The target was a HIT family protein from Streptomyces: MRPGHTLVVPRREIDRWTDADGALLARCVEVAQAIGQGVRRAWDAPRAGLVIAGFEVPHLHIHVAPVWDMSDFDFTRAKPEEDQSALDDAGKKLRAALLELGYEQARDTDRG

The starting binder was a nanobody, numbered sequentially here: QVQLVESGGGLVQPGGSLRLSCAASGIISIIFGMGWYRQAPGKQRELVARSEVGGSTNYADSVKGRFTISRDNDKSTVYLQMNSLKPEDTAVYYCNIMALVSVGLGVEESWGQGTQVTVSS

Predicted structure:
């Protein structure tokens, strides 16, 4: 929704995070931590927020976003329309920040 | 939409070696983790080796010293070098990836279809 808002979604069929396998949950949280470092750097945010709600979709989604105050945790305040170009730019910013932090990028993806 | 293709499995005698490859394709921005799991008949899928976000590696105790995981980030490929193979290593080996897929889609976990490794005399 907002620029820098990133989801961590395991493919396994898990609804509630409290039911998740501990090893899977730990991996997801480590990835969320990396994303949080990235969004803080890319948006120069004082904090990264992490939210698991689970009311909209019965599948585990970990929300990570740059936050400046408590109102940034209200995802219903997302802009009514997001420009696809702005979303693409946000993704490029996040990727660049993650690369600067030392996370590796796949260089040689199969050409589909 | 990440696709994973394992290769390198087959039949080998005890004490032999195999090298498994897993090539990832599709829209991938950042790879956070790649690894190998295995499932023998009648058993649950278990971790074999994983290269985690941040660069650390994690091996099952049963394979430490015999198996080595490595990555080729230029080719979006993870490898498992399996040495000193034993009959108890017989299983279907699965590749797993956790990656930032594309802008706005987030981070997803994906699995390959598996490759059979059989160790018998």
């Amino acid at each position: 929704m907002r620029p820098g808002h990133t989801l961590v979604v395991p493919r396994r069929e898990i609804d509630r995070w409290t039911d998740a396998d501990g090893a899977l949950l730990a991996r997801c949280v480590e990835v969320a931590q990396a994303i949080g470092q990235g969004v803080r750097r890319a948006w120069d945010a004082p904090r990264a927020g992490l939210v698991i709600a689970g009311f909209e979709v019965p599948h585990l989604h970990i929300h990570v976003a740059p936050v400046w105050d408590m109102s940034d945790f209200d995802f219903t305040r997302a802009k009514p329309e997001e420009d696809q170009s702005a979303l693409d730019d946000a993704g490029k910013k996040l990727r660049a920040a993650l690369l600067e932090l030392g996370y590796e990028q796949a260089r040689d993806t199969d050409r589909g | 939409q990440v696709q994973l293709v394992e290769s390198g499995g087959g039949l080998v005698q005890p004490g032999g070696s195999l090298r498994l490859s897993c090539a990832a394709s599709g829209i991938i921005s950042i790879i956070f983790g790649m690894g190998w799991y295995r499932q023998a008949p009648g058993k649950q899928r278990e971790l074999v080796a994983r290269s985690e976000v941040g660069g650390s590696t994690n091996y099952a105790d049963s394979v430490k010293g015999r198996f080595t995981i490595s990555r080729d980030n230029d080719k979006s490929t993870v490898y498992l070098q399996m040495n000193s193979l034993k009959p108890e290593d017989t299983a279907v080996y699965y590749c797993n990836i956790m990656a930032l897929v594309s802008v706005g889609l987030g981070v997803e976990e994906s699995w390959g279809q598996g490759t059979q490794v059989t160790v018998s005399s």

The site centred on a greasy helical patch of the target, including V31, A34, I35 and L98, flanked by charged R27, E30 and R95 and by the strand from T6 to V9. The binder's CDR1 lay on the helices, while its CDR3 paired with the strand. Every structure came from a model, and every binding effect was predicted from those models rather than measured. Each mutant was compared with the template, the best design up to then.

With I30→N + M98→G + G106→L, computed binding went down sharply. Binder I30 had rested on target R95 and L98, and binder M98 on target V31. Losing two greasy side chains may have hurt, but the mutant could not be placed reliably.

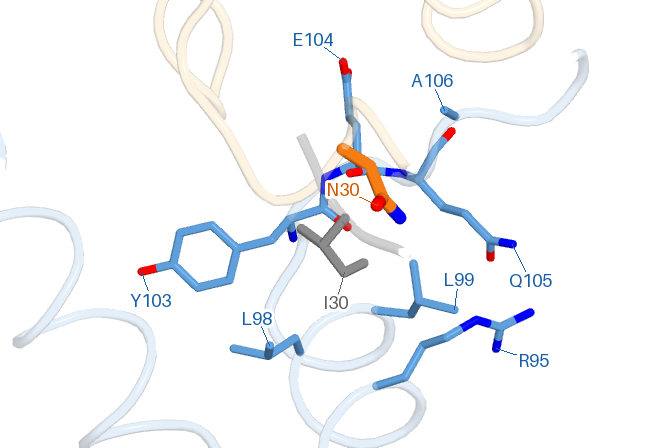
I30→N, overlaid on the earlier pose near target R95 and L98, with the old side chain gray, the new one orange and target residues blue. Here and below, any dashes link polar atoms that lie close in one sampled model; the text goes by what most predictions agree on, which may be fewer bonds.

F32→A + V53→T + S110→A was computed to be strongly unfavorable. The binder's F32 ring had covered target V31, A34, I35 and L98, a span alanine could hardly fill, and its V53 had met target E30 and Y103. No dependable pose emerged.

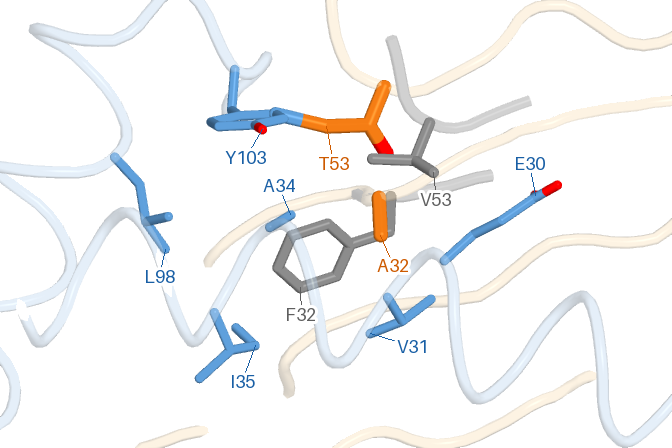
V53→T and F32→A, with target E30, V31, A34, I35, L98 and Y103.

Predicted affinity was far lower for I31→V + F32→N. Binder I31 had only grazed target A106, so suspicion fell on the polar asparagine facing the greasy patch, although the mutant's position was uncertain.

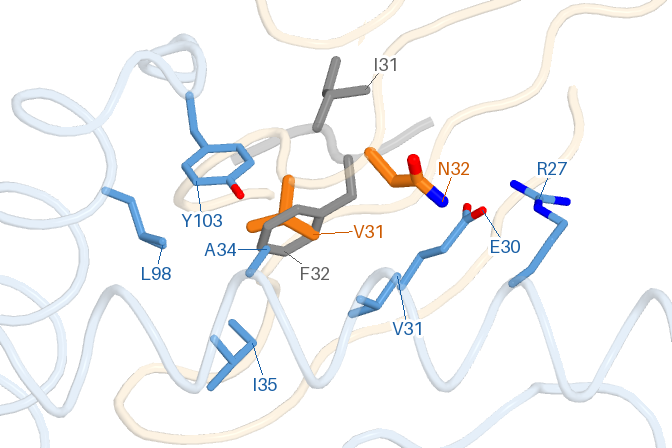
F32→N and I31→V, with target V31, A34, I35 and L98.

E108→K + S110→T left computed binding essentially unchanged, and the template stayed. Binder position 108 merely brushed target V9 with either charge, and 110 lost a faint touch on target R11. Both looked peripheral.

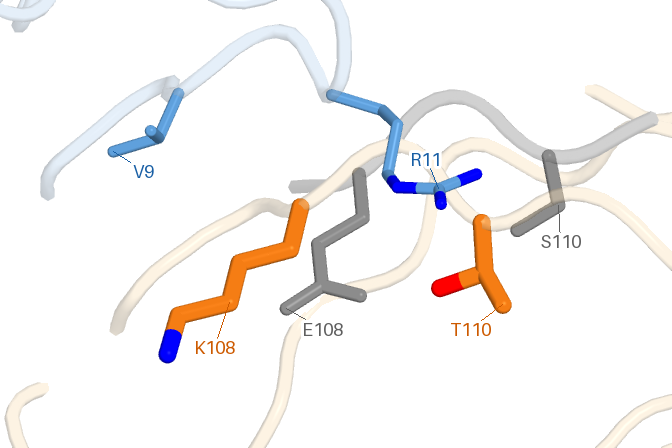
E108→K and S110→T, with target V9 and R11.

The mutant G26→I + F32→G + V53→I + V103→T underperformed in silico. It removed the binder's ring from the greasy patch and made position 103, which had lain against target G91, more polar. With no trustworthy pose, the blame could not be divided.

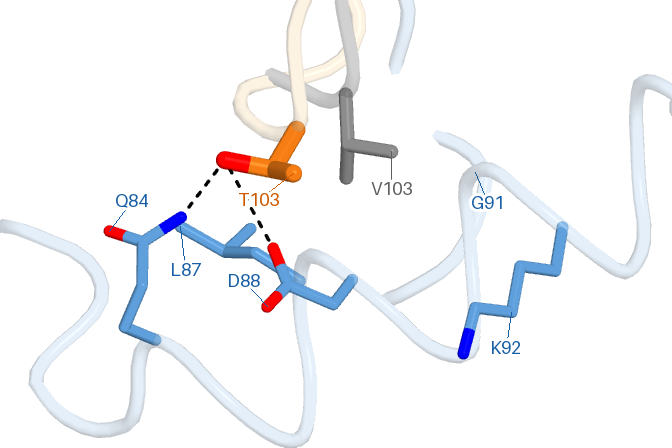
V103→T, with target L87, D88, G91 and K92.

For F32→W + S110→Y, computed binding went down. Tryptophan kept binder position 32 aromatic but may have been too large for the space among target V31, A34, I35 and L98. The pose was unresolved, and the tyrosine could also have contributed.

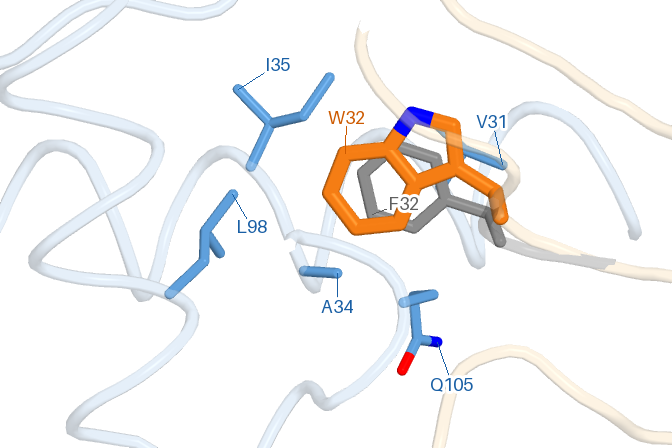
F32→W, with target V31, A34, I35 and L98.

E52→Y + L100→S gave lower predicted affinity. Binder E52 had sat near the like charge of target E30, so removing it might have been expected to help, and binder L100 had only skimmed target T6 and L98. Those contacts did not explain the loss, and the new pose was unreliable.

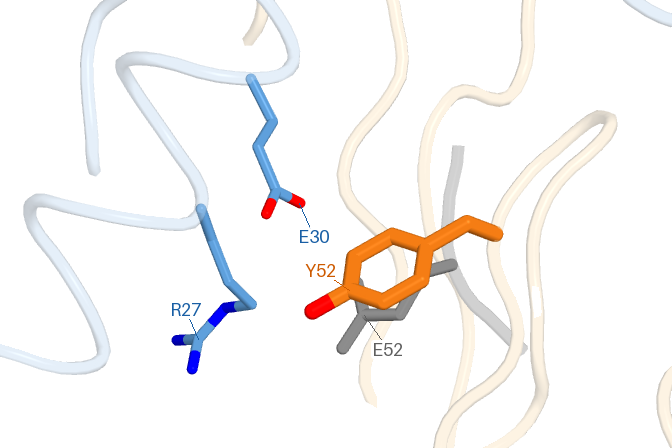
E52→Y, overlaid on the earlier pose, with target R27 and E30.

I31→V + G106→R outperformed the template in silico and replaced it. As the binder shifted, its R106 settled against target L7, which glycine had hardly reached. Binder V31 packed on target A106 and made a backbone hydrogen bond with target E104, while binder S29 made another with target A106. A closer CDR1 fit may have mattered as much as the arginine.

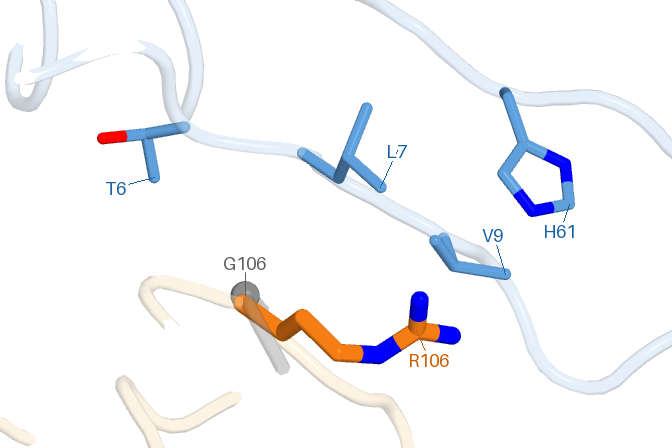
G106→R, with target T6, L7, V9 and H61.

Computed binding fell steeply with M98→E + R106→L. Binder E98 formed a salt bridge with target R27, and the leucine lay on target L7 and V9, yet binder Y37 lost its hydrogen bond to that arginine. A charge where methionine had bordered target V8, C28 and V31 probably cost more than the bridge returned.

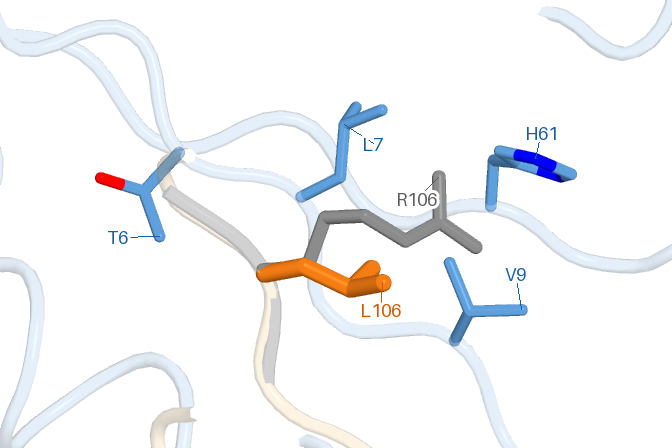
R106→L, with target L7, V9 and H61.

S29→D + R50→P + E109→D was computed to be unfavorable. Binder D29 gained a salt bridge with target R95, and proline removed a like-charge pairing with target R27, but also the packing there. The shorter D109 kept hydrogen bonds to target R11, while both it and binder W111 stopped packing on that residue. Tidier charges apparently did not offset the lost fit.

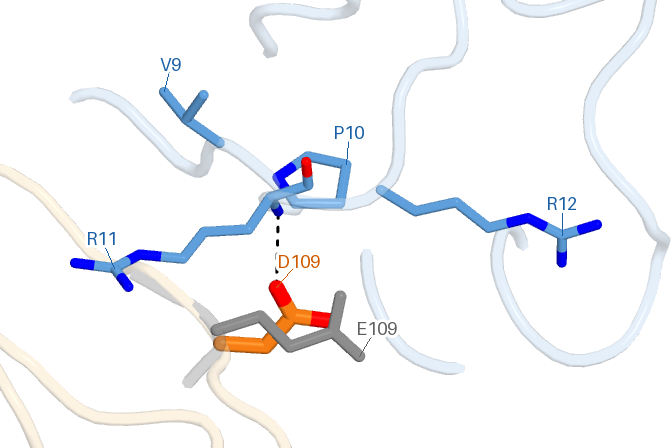
E109→D, with target V9, P10, R11 and R12.

Predicted affinity was much lower with R50→W + S102→A + L105→N + V107→L. Binder L105 and V107 had both hydrogen bonded to the target strand through their backbones, with side chains against residues such as target L94 and I35, respectively. Disturbing both may have loosened that pairing, but no credible pose was available to show it.

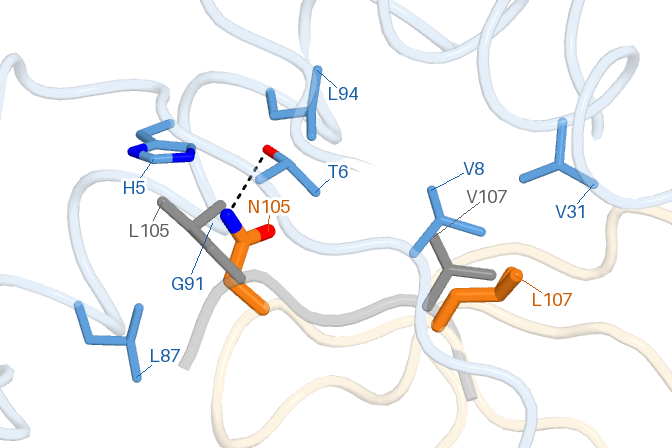
L105→N and V107→L, with target T6, V8, V31 and L94.

I27→V + F32→S + L100→F + S102→G underperformed in silico. Binder F100 spread over target I35, L94, R95 and L98, but serine at 32 gave up the packing on target V31, A34 and I35. A ring supplied by CDR3 seemed unable to stand in for the one in CDR1.

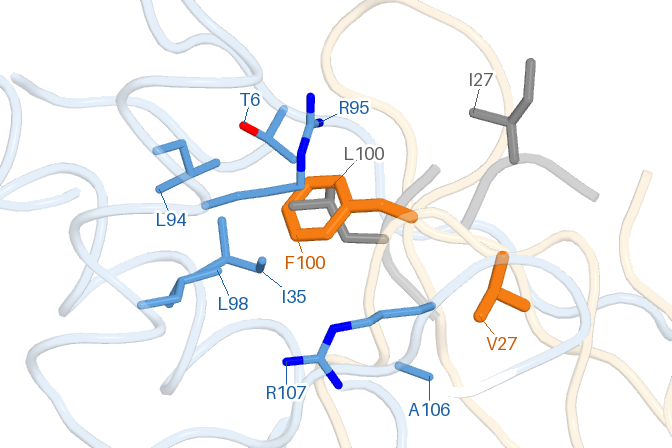
L100→F and I27→V, with target I35, L94, R95, L98 and A106.

With V53→I + M98→F + V103→G + L105→H, computed binding went up, and this became the template. The pose moved, and binder F98 packed on target V8, C28 and V31, which methionine had only grazed. The backbone of binder G103 hydrogen bonded to target Q84 and D88, H105 kept the backbone bond to target L7, and I53 stayed on target Y103. Filling the greasy hollow was a plausible cause, though no swap was tested alone.

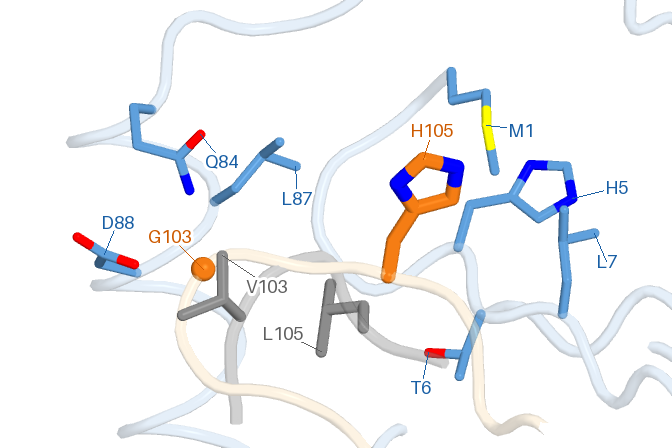
L105→H and V103→G, with target M1, L7, Q84 and D88.

S29→T + S56→G + G104→S was computed to be favorable and was carried forward. With its extra methyl, binder T29 packed on target G91, K92 and R95, where serine had made little contact. Positions 56 and 104 contributed little directly, but binder S51 and S102 gained hydrogen bonds to target Q105 and D88, respectively.

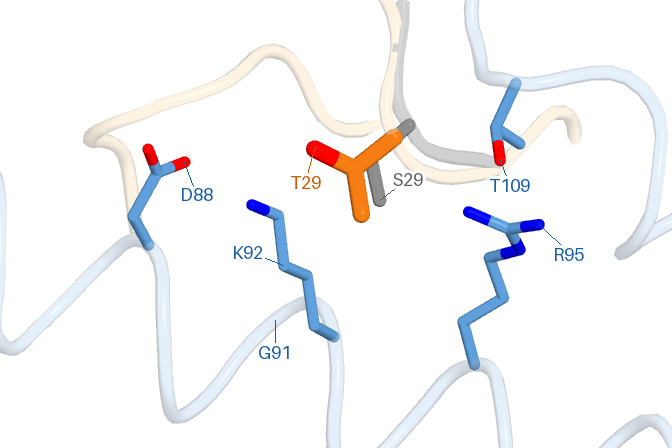
S29→T, with target G91, K92 and R95.

G103→L + R106→P sent computed binding far down. Binder L103 took up target G91 and K92, which binder T29 lost, suggesting competition for one surface. Proline still packed on target L7 but could not keep arginine's hydrogen bond to target H61. The salt bridge from binder E52 to target R27 also vanished.

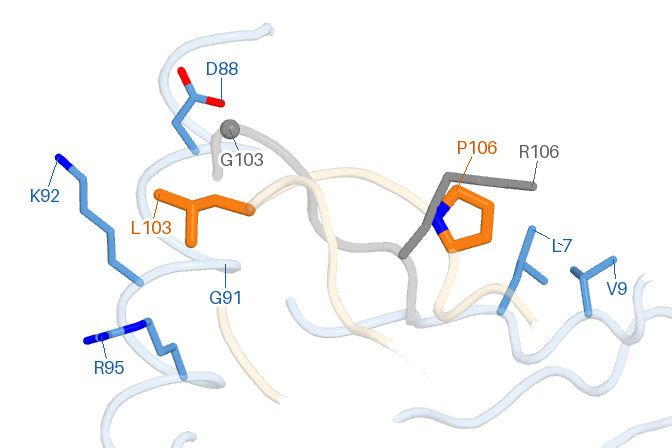
G103→L and R106→P, the old binder overlaid on the new pose, with target L7, V9, G91 and K92.

Predicted affinity was lower for G26→R + T29→E + I30→L. Binder E29 brought a negative charge near target D88, and L30 kept target R95 and L98 but no longer packed on L94 or A106. Repulsion and a poorer shape match were both plausible.

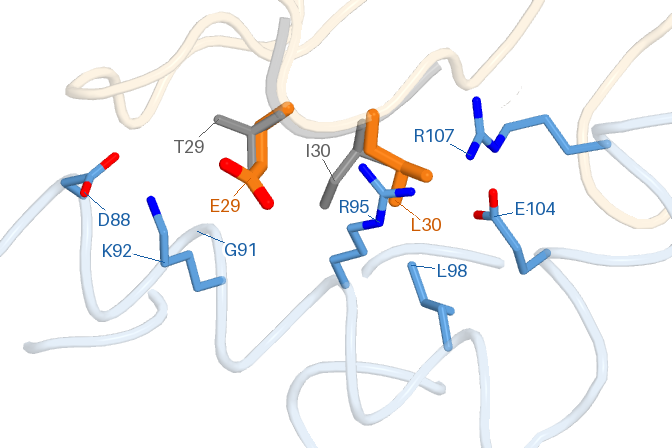
T29→E and I30→L, with target D88, K92, R95 and L98.

G33→W + L100→G + E108→Q underperformed by a wide margin in silico. Binder W33 leaned on target R27, Q108 hydrogen bonded to the backbone of target V9, and new salt bridges appeared. However, binder position 100 lost its light contact and T29 left target G91 and K92. The bulky ring or the looser CDR3 may have unseated the binder, though the contacts did not explain so large a drop.

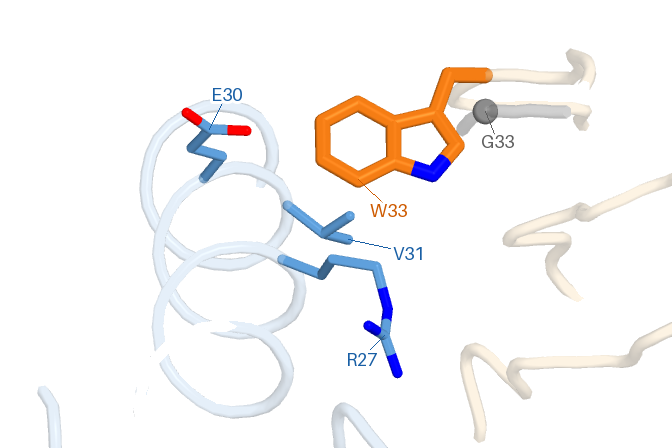
G33→W, with target R27, E30 and V31.

The best design carried S29→T + I31→V + V53→I + S56→G + M98→F + V103→G + G104→S + L105→H + G106→R. Its interface was modelled with confidence, and its predicted affinity was far higher than the start's.

Its sequence was: QVQLVESGGGLVQPGGSLRLSCAASGIITIVFGMGWYRQAPGKQRELVARSEIGGGTNYADSVKGRFTISRDNDKSTVYLQMNSLKPEDTAVYYCNIFALVSGSHRVEESWGQGTQVTVSS

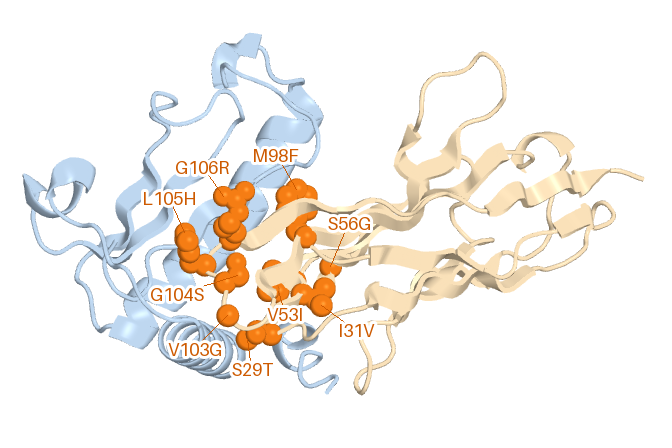
The whole final complex, with the target pale blue, the binder pale orange and side chains differing from the start as orange spheres.

Taken together, the predictions favored a binder that covered the greasy helices and paired with the neighboring strand. On the helices, that meant phenylalanine at binder positions 32 and 98, isoleucine at 30 and 53, and a compact, uncharged threonine at 29. Along the strand, they favored backbone hydrogen bonds from binder H105, V107 and E109 to target L7 and V9, with R106 reaching target H61 and a small residue at 103. Binder E52 supplied a salt bridge to target R27.

Since swaps always came in groups, the warnings were inferences too. The predictions disfavored every mutant that replaced binder F32 or L100, put an acid at 29 or 98, added bulk at 33, or placed leucine or proline at 106. Above all, they favored keeping the hydrophobic fit over trading it for new salt bridges.